The target is a RelE/StbE family mRNA interferase toxin from a type II toxin-antitoxin system of Thermodesulfobacteriota.

Target sequence: MAWKVEFSNVAERQIHKLDRHVQQRIIDWLSDRIEGCKDPRHFGEPLKGGKAGFWRYRIGNYRILCELQDDRLVVLALNVGHRREIYSRKR

Starting nanobody, numbered sequentially along the chain: QVQLVESGGGLVQAGGSLRLSCAASGFTFSTQPMAWYRQAPGKEREWVAAIGPDPRGRKYADSVKGRFTISRDNAKNTVYLQMNSLKPEDTAVYYCYVDLYDDYWGQGTQVTVSA

The two are predicted to dock like this:
């Protein structure tokens, strides 16, 4: 069985507020790497210091917080956040 | 500014109970997973429990399952940790935590469980 991506109402509303091409970039990233995958933990990282089942993916300047639901094979996107110090990432 | 303020720690005998609170401000509390961590002297900080924005998304470390209950009250911007059947190995500083682009921690509240 393969994993699927779902969005909470909160995450969906947050994504819809973004520029169209940013929305598409986030959706494409998740579709290319997570939708249909065997192991969603291959990318991203767990919530700091724990195995809580909450996971985060970094997509450009955005971070997607997710709940990994092993019993349903679902990655549930909970919210979307922008990186506060974008300029600190420039080479 | 983001603030997390823990309270409710103290000294208790083994088998006793304590309820910790973490008052949160400076962010939209209702949309964020919240967690409790603890750190015993000389040990690394370890995860204890987490709660999603949806209350049915509660998770616990194996060492506290059945004894601790995490909950939240979004109207009060507060997350709780009910600790029952406390053991000496539960002695630690307990920290409230939220992931908001960066990691945010409270200052911690001491829990001491005497034999």
């Amino acid at each position: 069985m393969a994993w699927k991506v779902e969005f909470s109402n909160v995450a969906e509303r947050q994504i819809h507020k973004l520029d169209r091409h940013v929305q598409q970039r986030i959706i494409d990233w998740l579709s290319d790497r997570i939708e249909g995958c065997k192991d969603p933990r291959h990318f991203g990282e767990p919530l700091k210091g724990g195995k809580a089942g909450f996971w985060r993916y970094r997509i450009g300047n955005y971070r997607i917080l997710c709940e990994l639901q092993d019993d349903r094979l679902v990655v549930l996107a909970l919210n979307v956040g922008h990186r506060r110090e974008i300029y600190s990432r420039k080479r | 500014q983001v603030q997390l303020v823990e309270s409710g720690g103290g000294l208790v005998q083994a088998g006793g109970s304590l309820r910790l609170s973490c008052a949160a401000s400076g962010f939209t509390f209702s949309t964020q997973p919240m967690a409790w961590y603890r750190q015993a002297p000389g040990k690394e900080r370890e995860w204890v429990a987490a709660i999603g924005p949806d209350p049915r998304g509660r998770k616990y470390a194996d060492s506290v399952k059945g004894r601790f209950t995490i909950s939240r009250d979004n109207a009060k911007n507060t997350v709780y940790l009910q600790m029952n059947s406390l053991k000496p190995e539960d002695t630690a500083v307990y920290y409230c935590y939220v992931d908001l682009y960066d990691d945010y921690w409270g200052q911690g509240t001491q829990v001491t469980v005497s034999a």

All structures and outcomes here are computed predictions, not laboratory measurements.

## What does Y97H/D103N do?

The model sees little difference, so the starting design remains the current lead. In CDR3, Y97 rests against target L47, while D103 forms salt bridges with target K48 and R56. The mutant shifts: H97 only grazes K48, and neutral N103 touches K48 without either bridge. The contacts do not explain why these losses are tolerated.

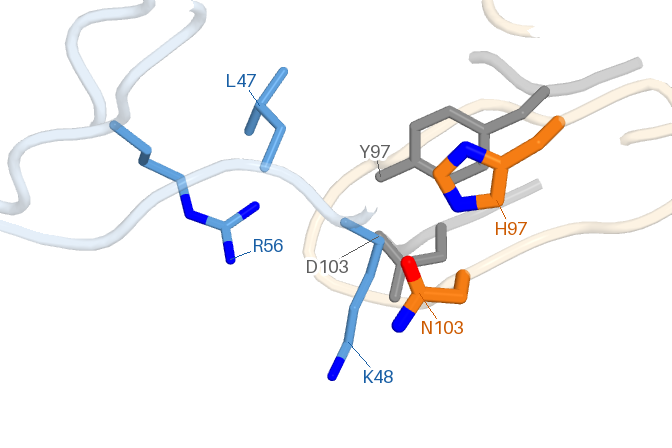
Y97H/D103N near target L47, K48 and R56, with old side chains gray, new ones orange and target residues blue. Dashes in these pictures mark polar contacts in a single prediction; a bond that most other predictions lack is treated as absent in the text.

## Does D102E matter?

It is expected to neither help nor hurt. D102 in CDR3 only brushes target R84, and the longer glutamate finds no stable partner.

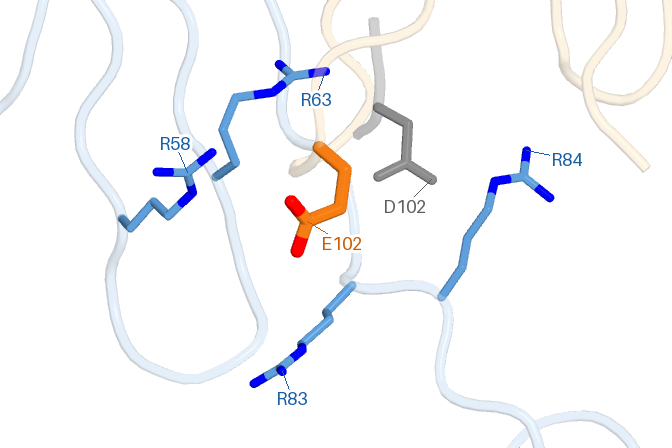
D102E with target R58, R63, R83 and R84.

## How does D103W fare?

This mutant is less likely to bind, by the model, and cannot be placed reliably. Tryptophan gives up the salt bridges to target K48 and R56, but so did the tolerated asparagine, making bulk the likelier problem.

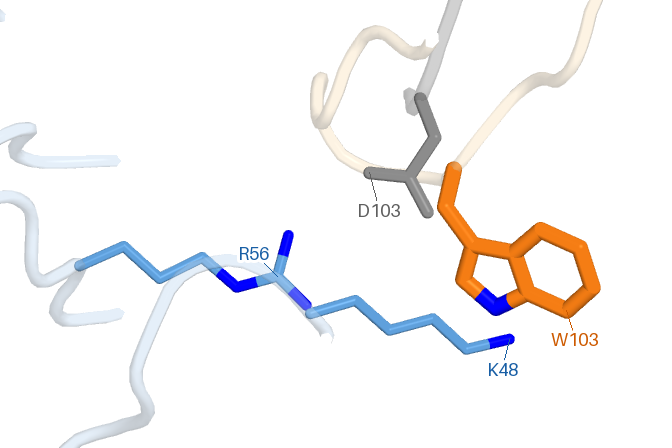
D103W with target K48 and R56.

## What about D102V?

Predicted binding stays about level. The pose moves, and valine skims target Y87 where aspartate skimmed R84. Binder Y97 gains contact with target K48 while binder T31 leaves target V10, among other trades that seem to balance.

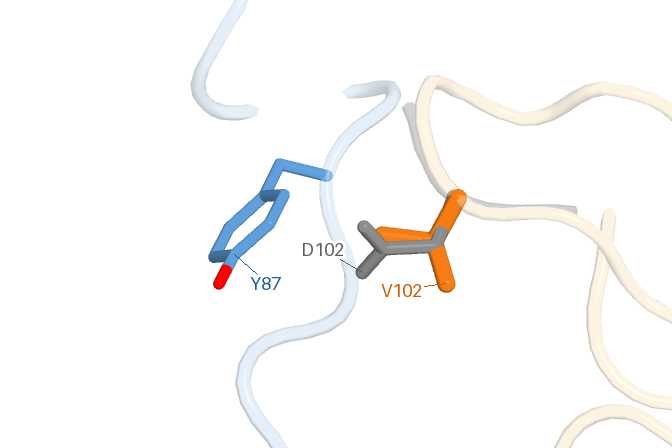
D102V near target Y87, with the old binder laid onto the new pose.

## What happens with Y104M?

No real change is predicted. Y104 in CDR3 lightly touches target R84 and methionine makes no lasting contact, so the ring appears to contribute little.

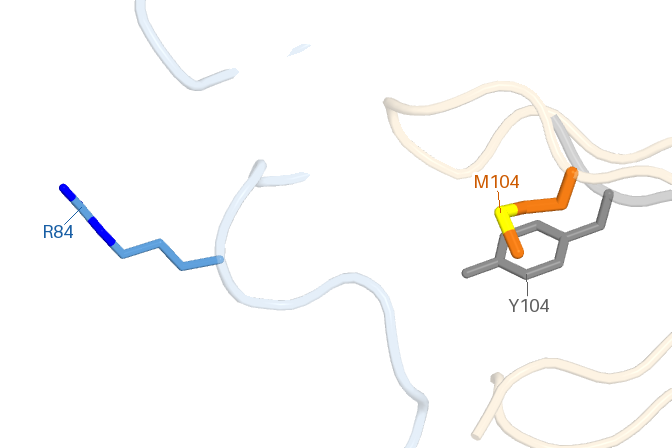
Y104M with target R84.

## Does P53S change anything?

The mutant is about as likely to bind, by the model, though its placement is uncertain. P53 in CDR2 has only a glancing contact with target L78, and what serine does there cannot be said.

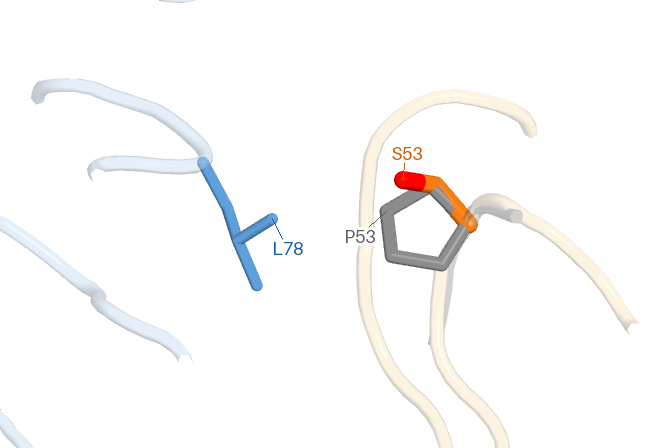
P53S near target L78, with the mutant laid onto the earlier design's pose.

## What does D99E do?

The expected effect is neutral. D99 in CDR3 lies against target L47 and forms salt bridges with target R56 and R63. Glutamate preserves these, probably because it keeps the charge, although the backbone hydrogen bond to R63 goes, as does binder D103's bridge to R56.

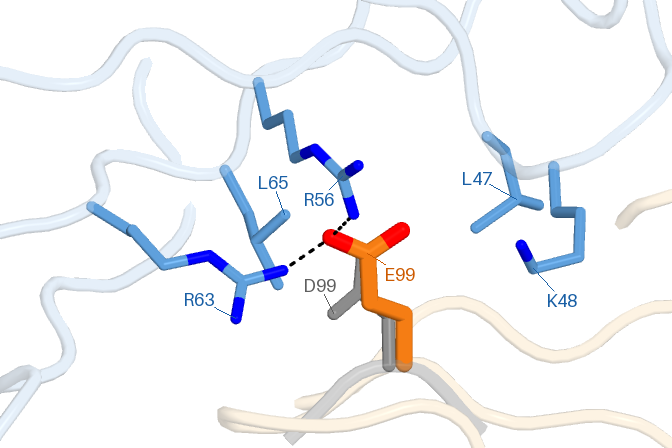
D99E with target L47, K48, R56, R63 and L65.

## How does G52F fare?

It is expected to help and becomes the current lead. G52 in CDR2, having no side chain, scarcely reaches target F54. In a shifted pose, phenylalanine meets F54, L65 and L78 on the target's strands. Covering this hydrophobic patch plausibly outweighs losing binder T31's contact with target V10 and binder Q32's hydrogen bond to target N79.

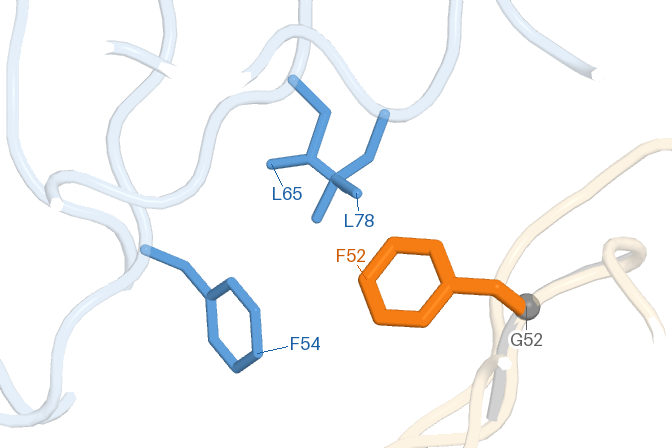
G52F with target F54, L65 and L78, the old binder laid onto the new pose.

## What comes of Y101G/D102A?

The pair is expected to hurt badly, and no dependable pose emerges. In the current lead, Y101 of CDR3 nestles among target R58, N61, Y62, R63 and R83, hydrogen bonding to R58 through its own backbone and to the backbone of target G60. D102 merely grazes target R56 and R58. Losing the tyrosine looks costlier, but this mutant cannot separate the two mutations.

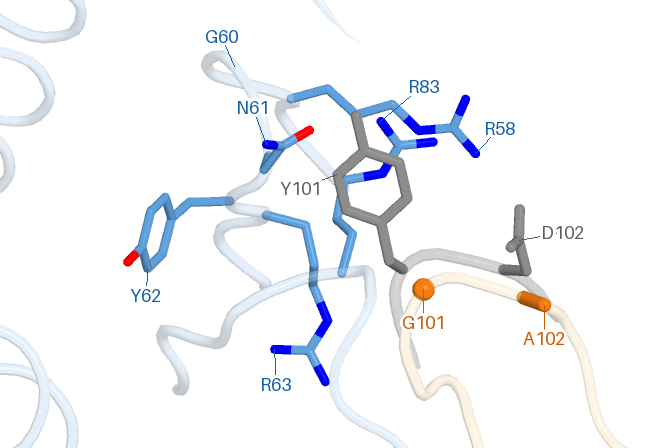
Y101G/D102A with target R58, G60, N61, Y62, R63 and R83.

## Does F27L matter?

By the model, it makes binding less likely. Neither residue at this CDR1 position holds a target contact, yet binder Y101 loses its packing against target R63. The effect may be indirect, perhaps through support of the binder's loops.

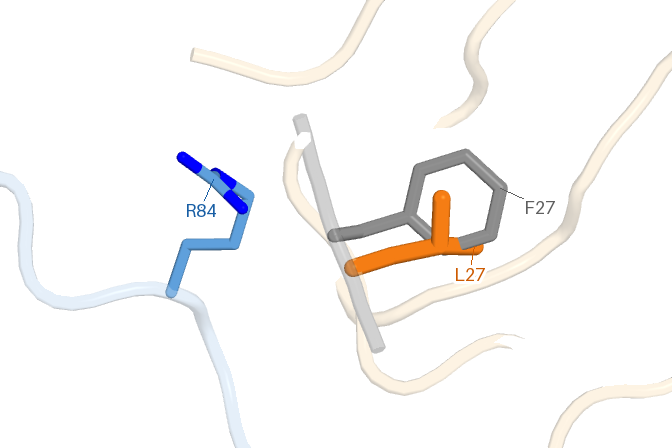
F27L with target R84.

## What about Y101L?

This mutation is expected to hurt, and the model finds no trustworthy pose. Leucine is hydrophobic but lacks tyrosine's hydroxyl and flat ring, which probably suit the backbone of target G60 and the surrounding arginines.

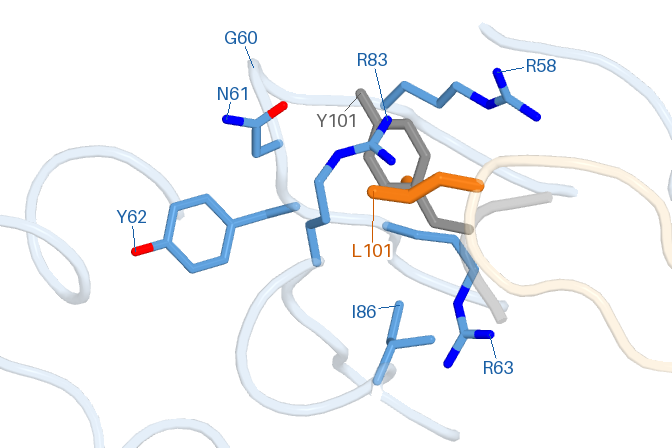
Y101L with target R58, G60, N61, Y62, R63, R83 and I86.

## What does Y101G do alone?

It too is less likely to bind, by the model, again without a reliable pose. Removing the side chain that lies among target R58, Y62 and R63 is enough for a predicted loss. The drop is smaller than with Y101G/D102A, hinting that D102A adds harm in that combination.

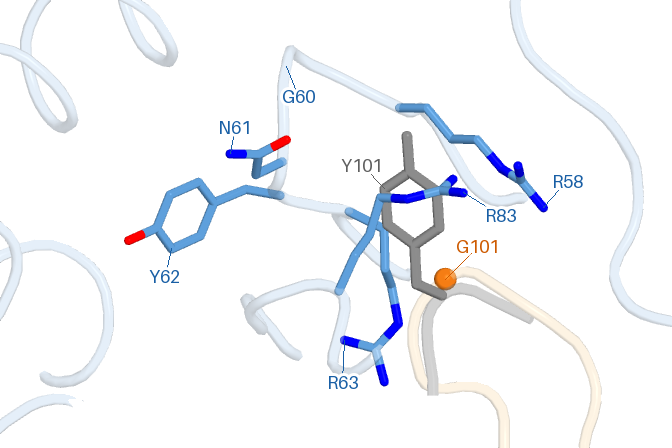
Y101G with target R58, G60, N61, Y62, R63 and R83.

## How does F52T/G57T fare?

The model rates this mutant more likely to bind, and both CDR2 mutations carry forward in the current lead. T52 keeps contact with target F54 but releases L65 and L78, while position 57 has no steady partner before or after. Binder T31 regains target V10, and binder Q32 its hydrogen bond to target N79. A smaller side chain at 52 may cover F54 while letting CDR1 settle, though neither mutation can be credited alone.

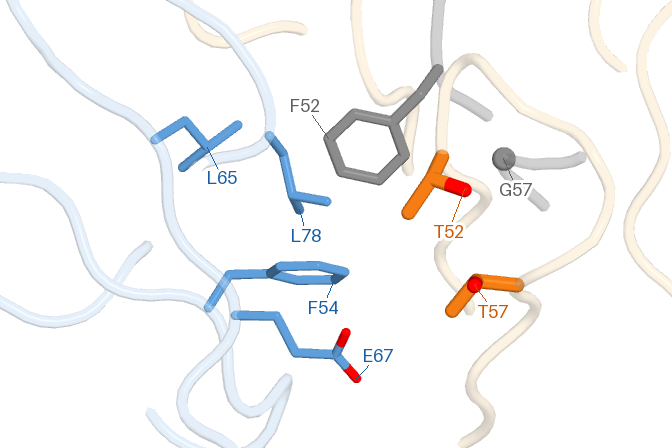
F52T/G57T with target F54, L65, E67 and L78.

## What happens with P33E?

It is expected to hurt severely. P33 in CDR1 sits against target L65, and glutamate does too. The likely cost is pressing a charge into a hydrophobic patch without a salt bridge to compensate.

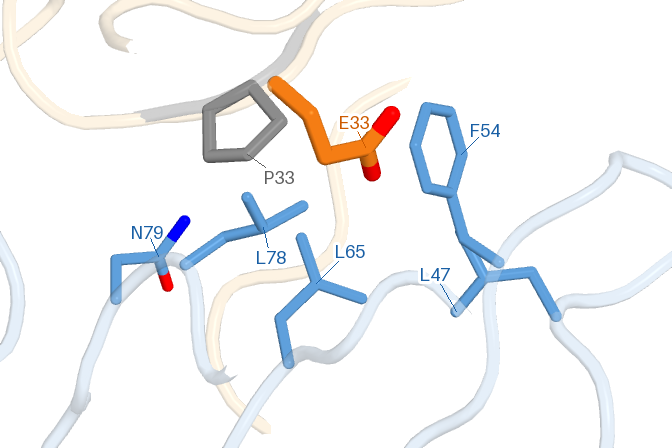
P33E with target L47, F54, L65, L78 and N79.

## What happens with P33L?

Leucine is expected to help, and this mutant becomes the current lead. It keeps proline's contact with target L65 and also reaches F54, suggesting a fuller nonpolar fit. Binder Y97 now meets target L47 and K48, and binder Y101 adds target H82, although binder Q32 loses a hydrogen bond to target R63.

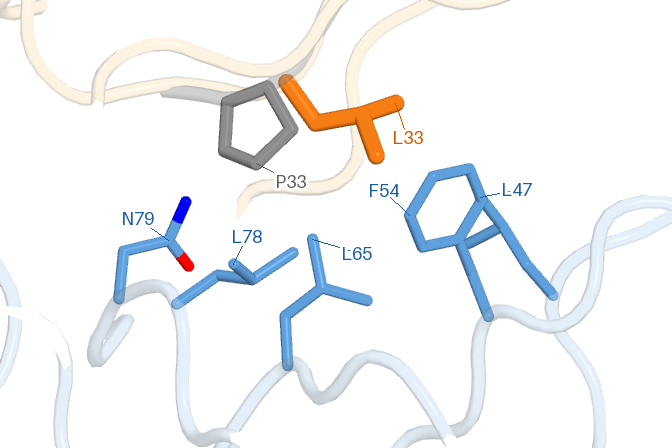
P33L with target L47, F54, L65, L78 and N79.

## What does L33V/D103L do?

Predicted binding hardly moves, so neither mutation is kept. Valine still touches target F54 and L65, while L103 gives up the salt bridges to target K48 and R56 and only brushes R56. Binder D99 and Y101 gain contacts with R56, which may compensate.

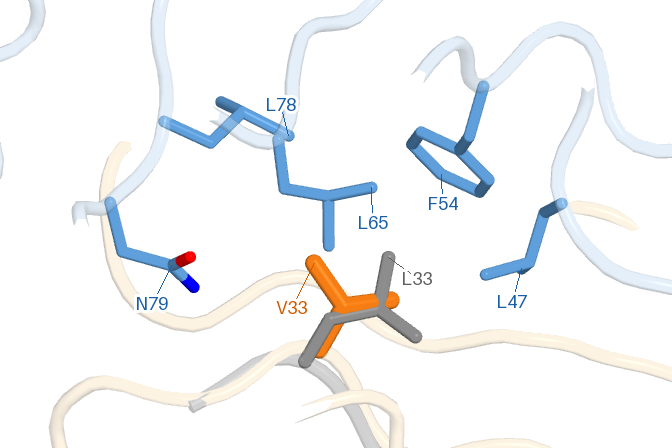
L33V with target L47, F54, L65, L78 and N79.

## Does Y97N change anything?

The mutant is less likely to bind, by the model. Tyrosine lies against target L47 and K48, whereas the small, polar asparagine holds neither. The pose shifts, and binder D99 loses its packing and backbone hydrogen bond with target R63. Since histidine was tolerated earlier alongside D103N, a ring here may help seat the binder.

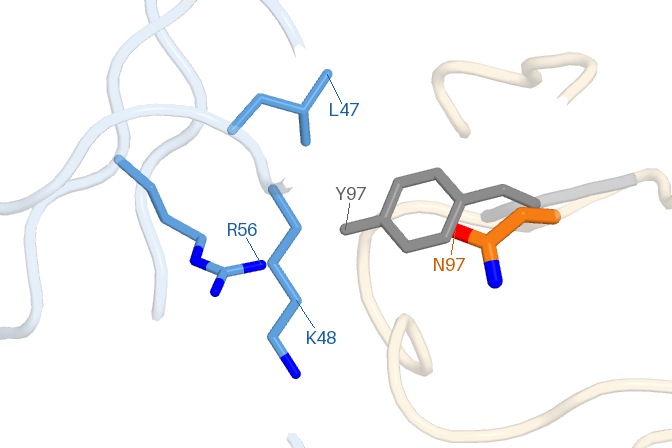
Y97N with target L47, K48 and R56.

## How does D99S fare?

It is expected to hurt. Serine manages a hydrogen bond to target R56 but loses the salt bridges to R56 and R63 and the contact with L47. Given that glutamate was tolerated, negative charge appears to be what this site needs.

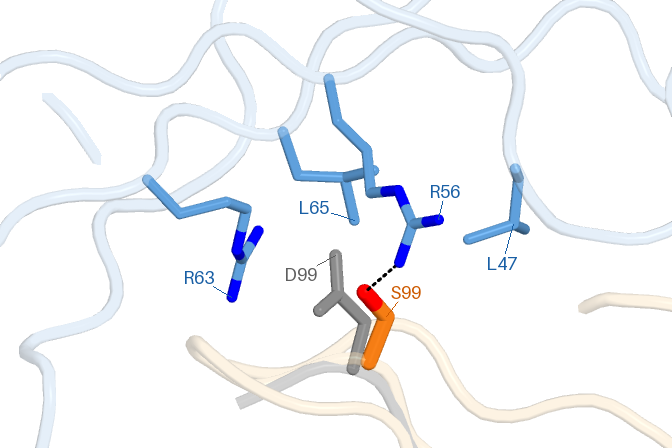
D99S with target L47, R56, R63 and L65.

## What about D54Q?

The predicted outlook is essentially unchanged. D54 in CDR2 skims target S8, N9 and V10, and glutamine skims S8, V10 and L78, so neither seems to contribute much.

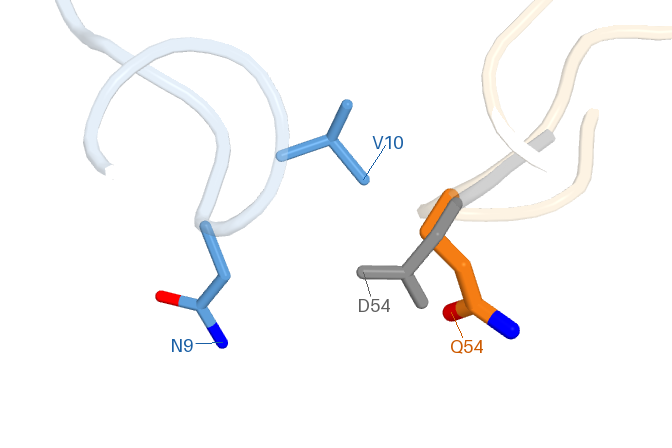
D54Q with target N9 and V10.

## Which design comes out on top?

The best design carries P33L/G52T/G57T relative to the start. By the model it is far more likely to bind, and its interface is predicted with confidence.

Final sequence: QVQLVESGGGLVQAGGSLRLSCAASGFTFSTQLMAWYRQAPGKEREWVAAITPDPRTRKYADSVKGRFTISRDNAKNTVYLQMNSLKPEDTAVYYCYVDLYDDYWGQGTQVTVSA

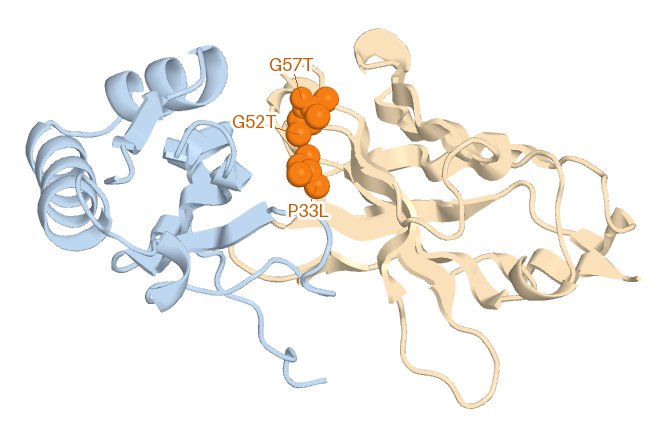
The final complex, with the target pale blue, the binder pale orange and side chains that differ from the start as orange spheres.

## What does this target want from a binder?

The predictions favor nonpolar cover over target F54 and L65, with leucine at binder position 33 and a side chain at 52 that reaches F54. Threonine serves there in combination with T57. In CDR3, they favor a ring at 97 beside target L47 and K48, an acid at 99 for target R56 and R63, and tyrosine at 101 against the target's G60 to R63 stretch and R83.

Around this modelled core, binder T31 and Q32 hydrogen bond to target N79, and framework Y37 and W47 meet the target loop from K48 to A52. Binder K59 forms a salt bridge with target E67, and binder D103 with target K48 and R56, though the D103 bridges look dispensable. Binder positions 53, 54, 102 and 104 tolerate the single mutations tried.

The predictions argue against glutamate at 33, asparagine at 97, loss of charge at 99, leucine or glycine at 101 and tryptophan at 103. They also favor keeping binder F27, even though it makes no steady contact with the target.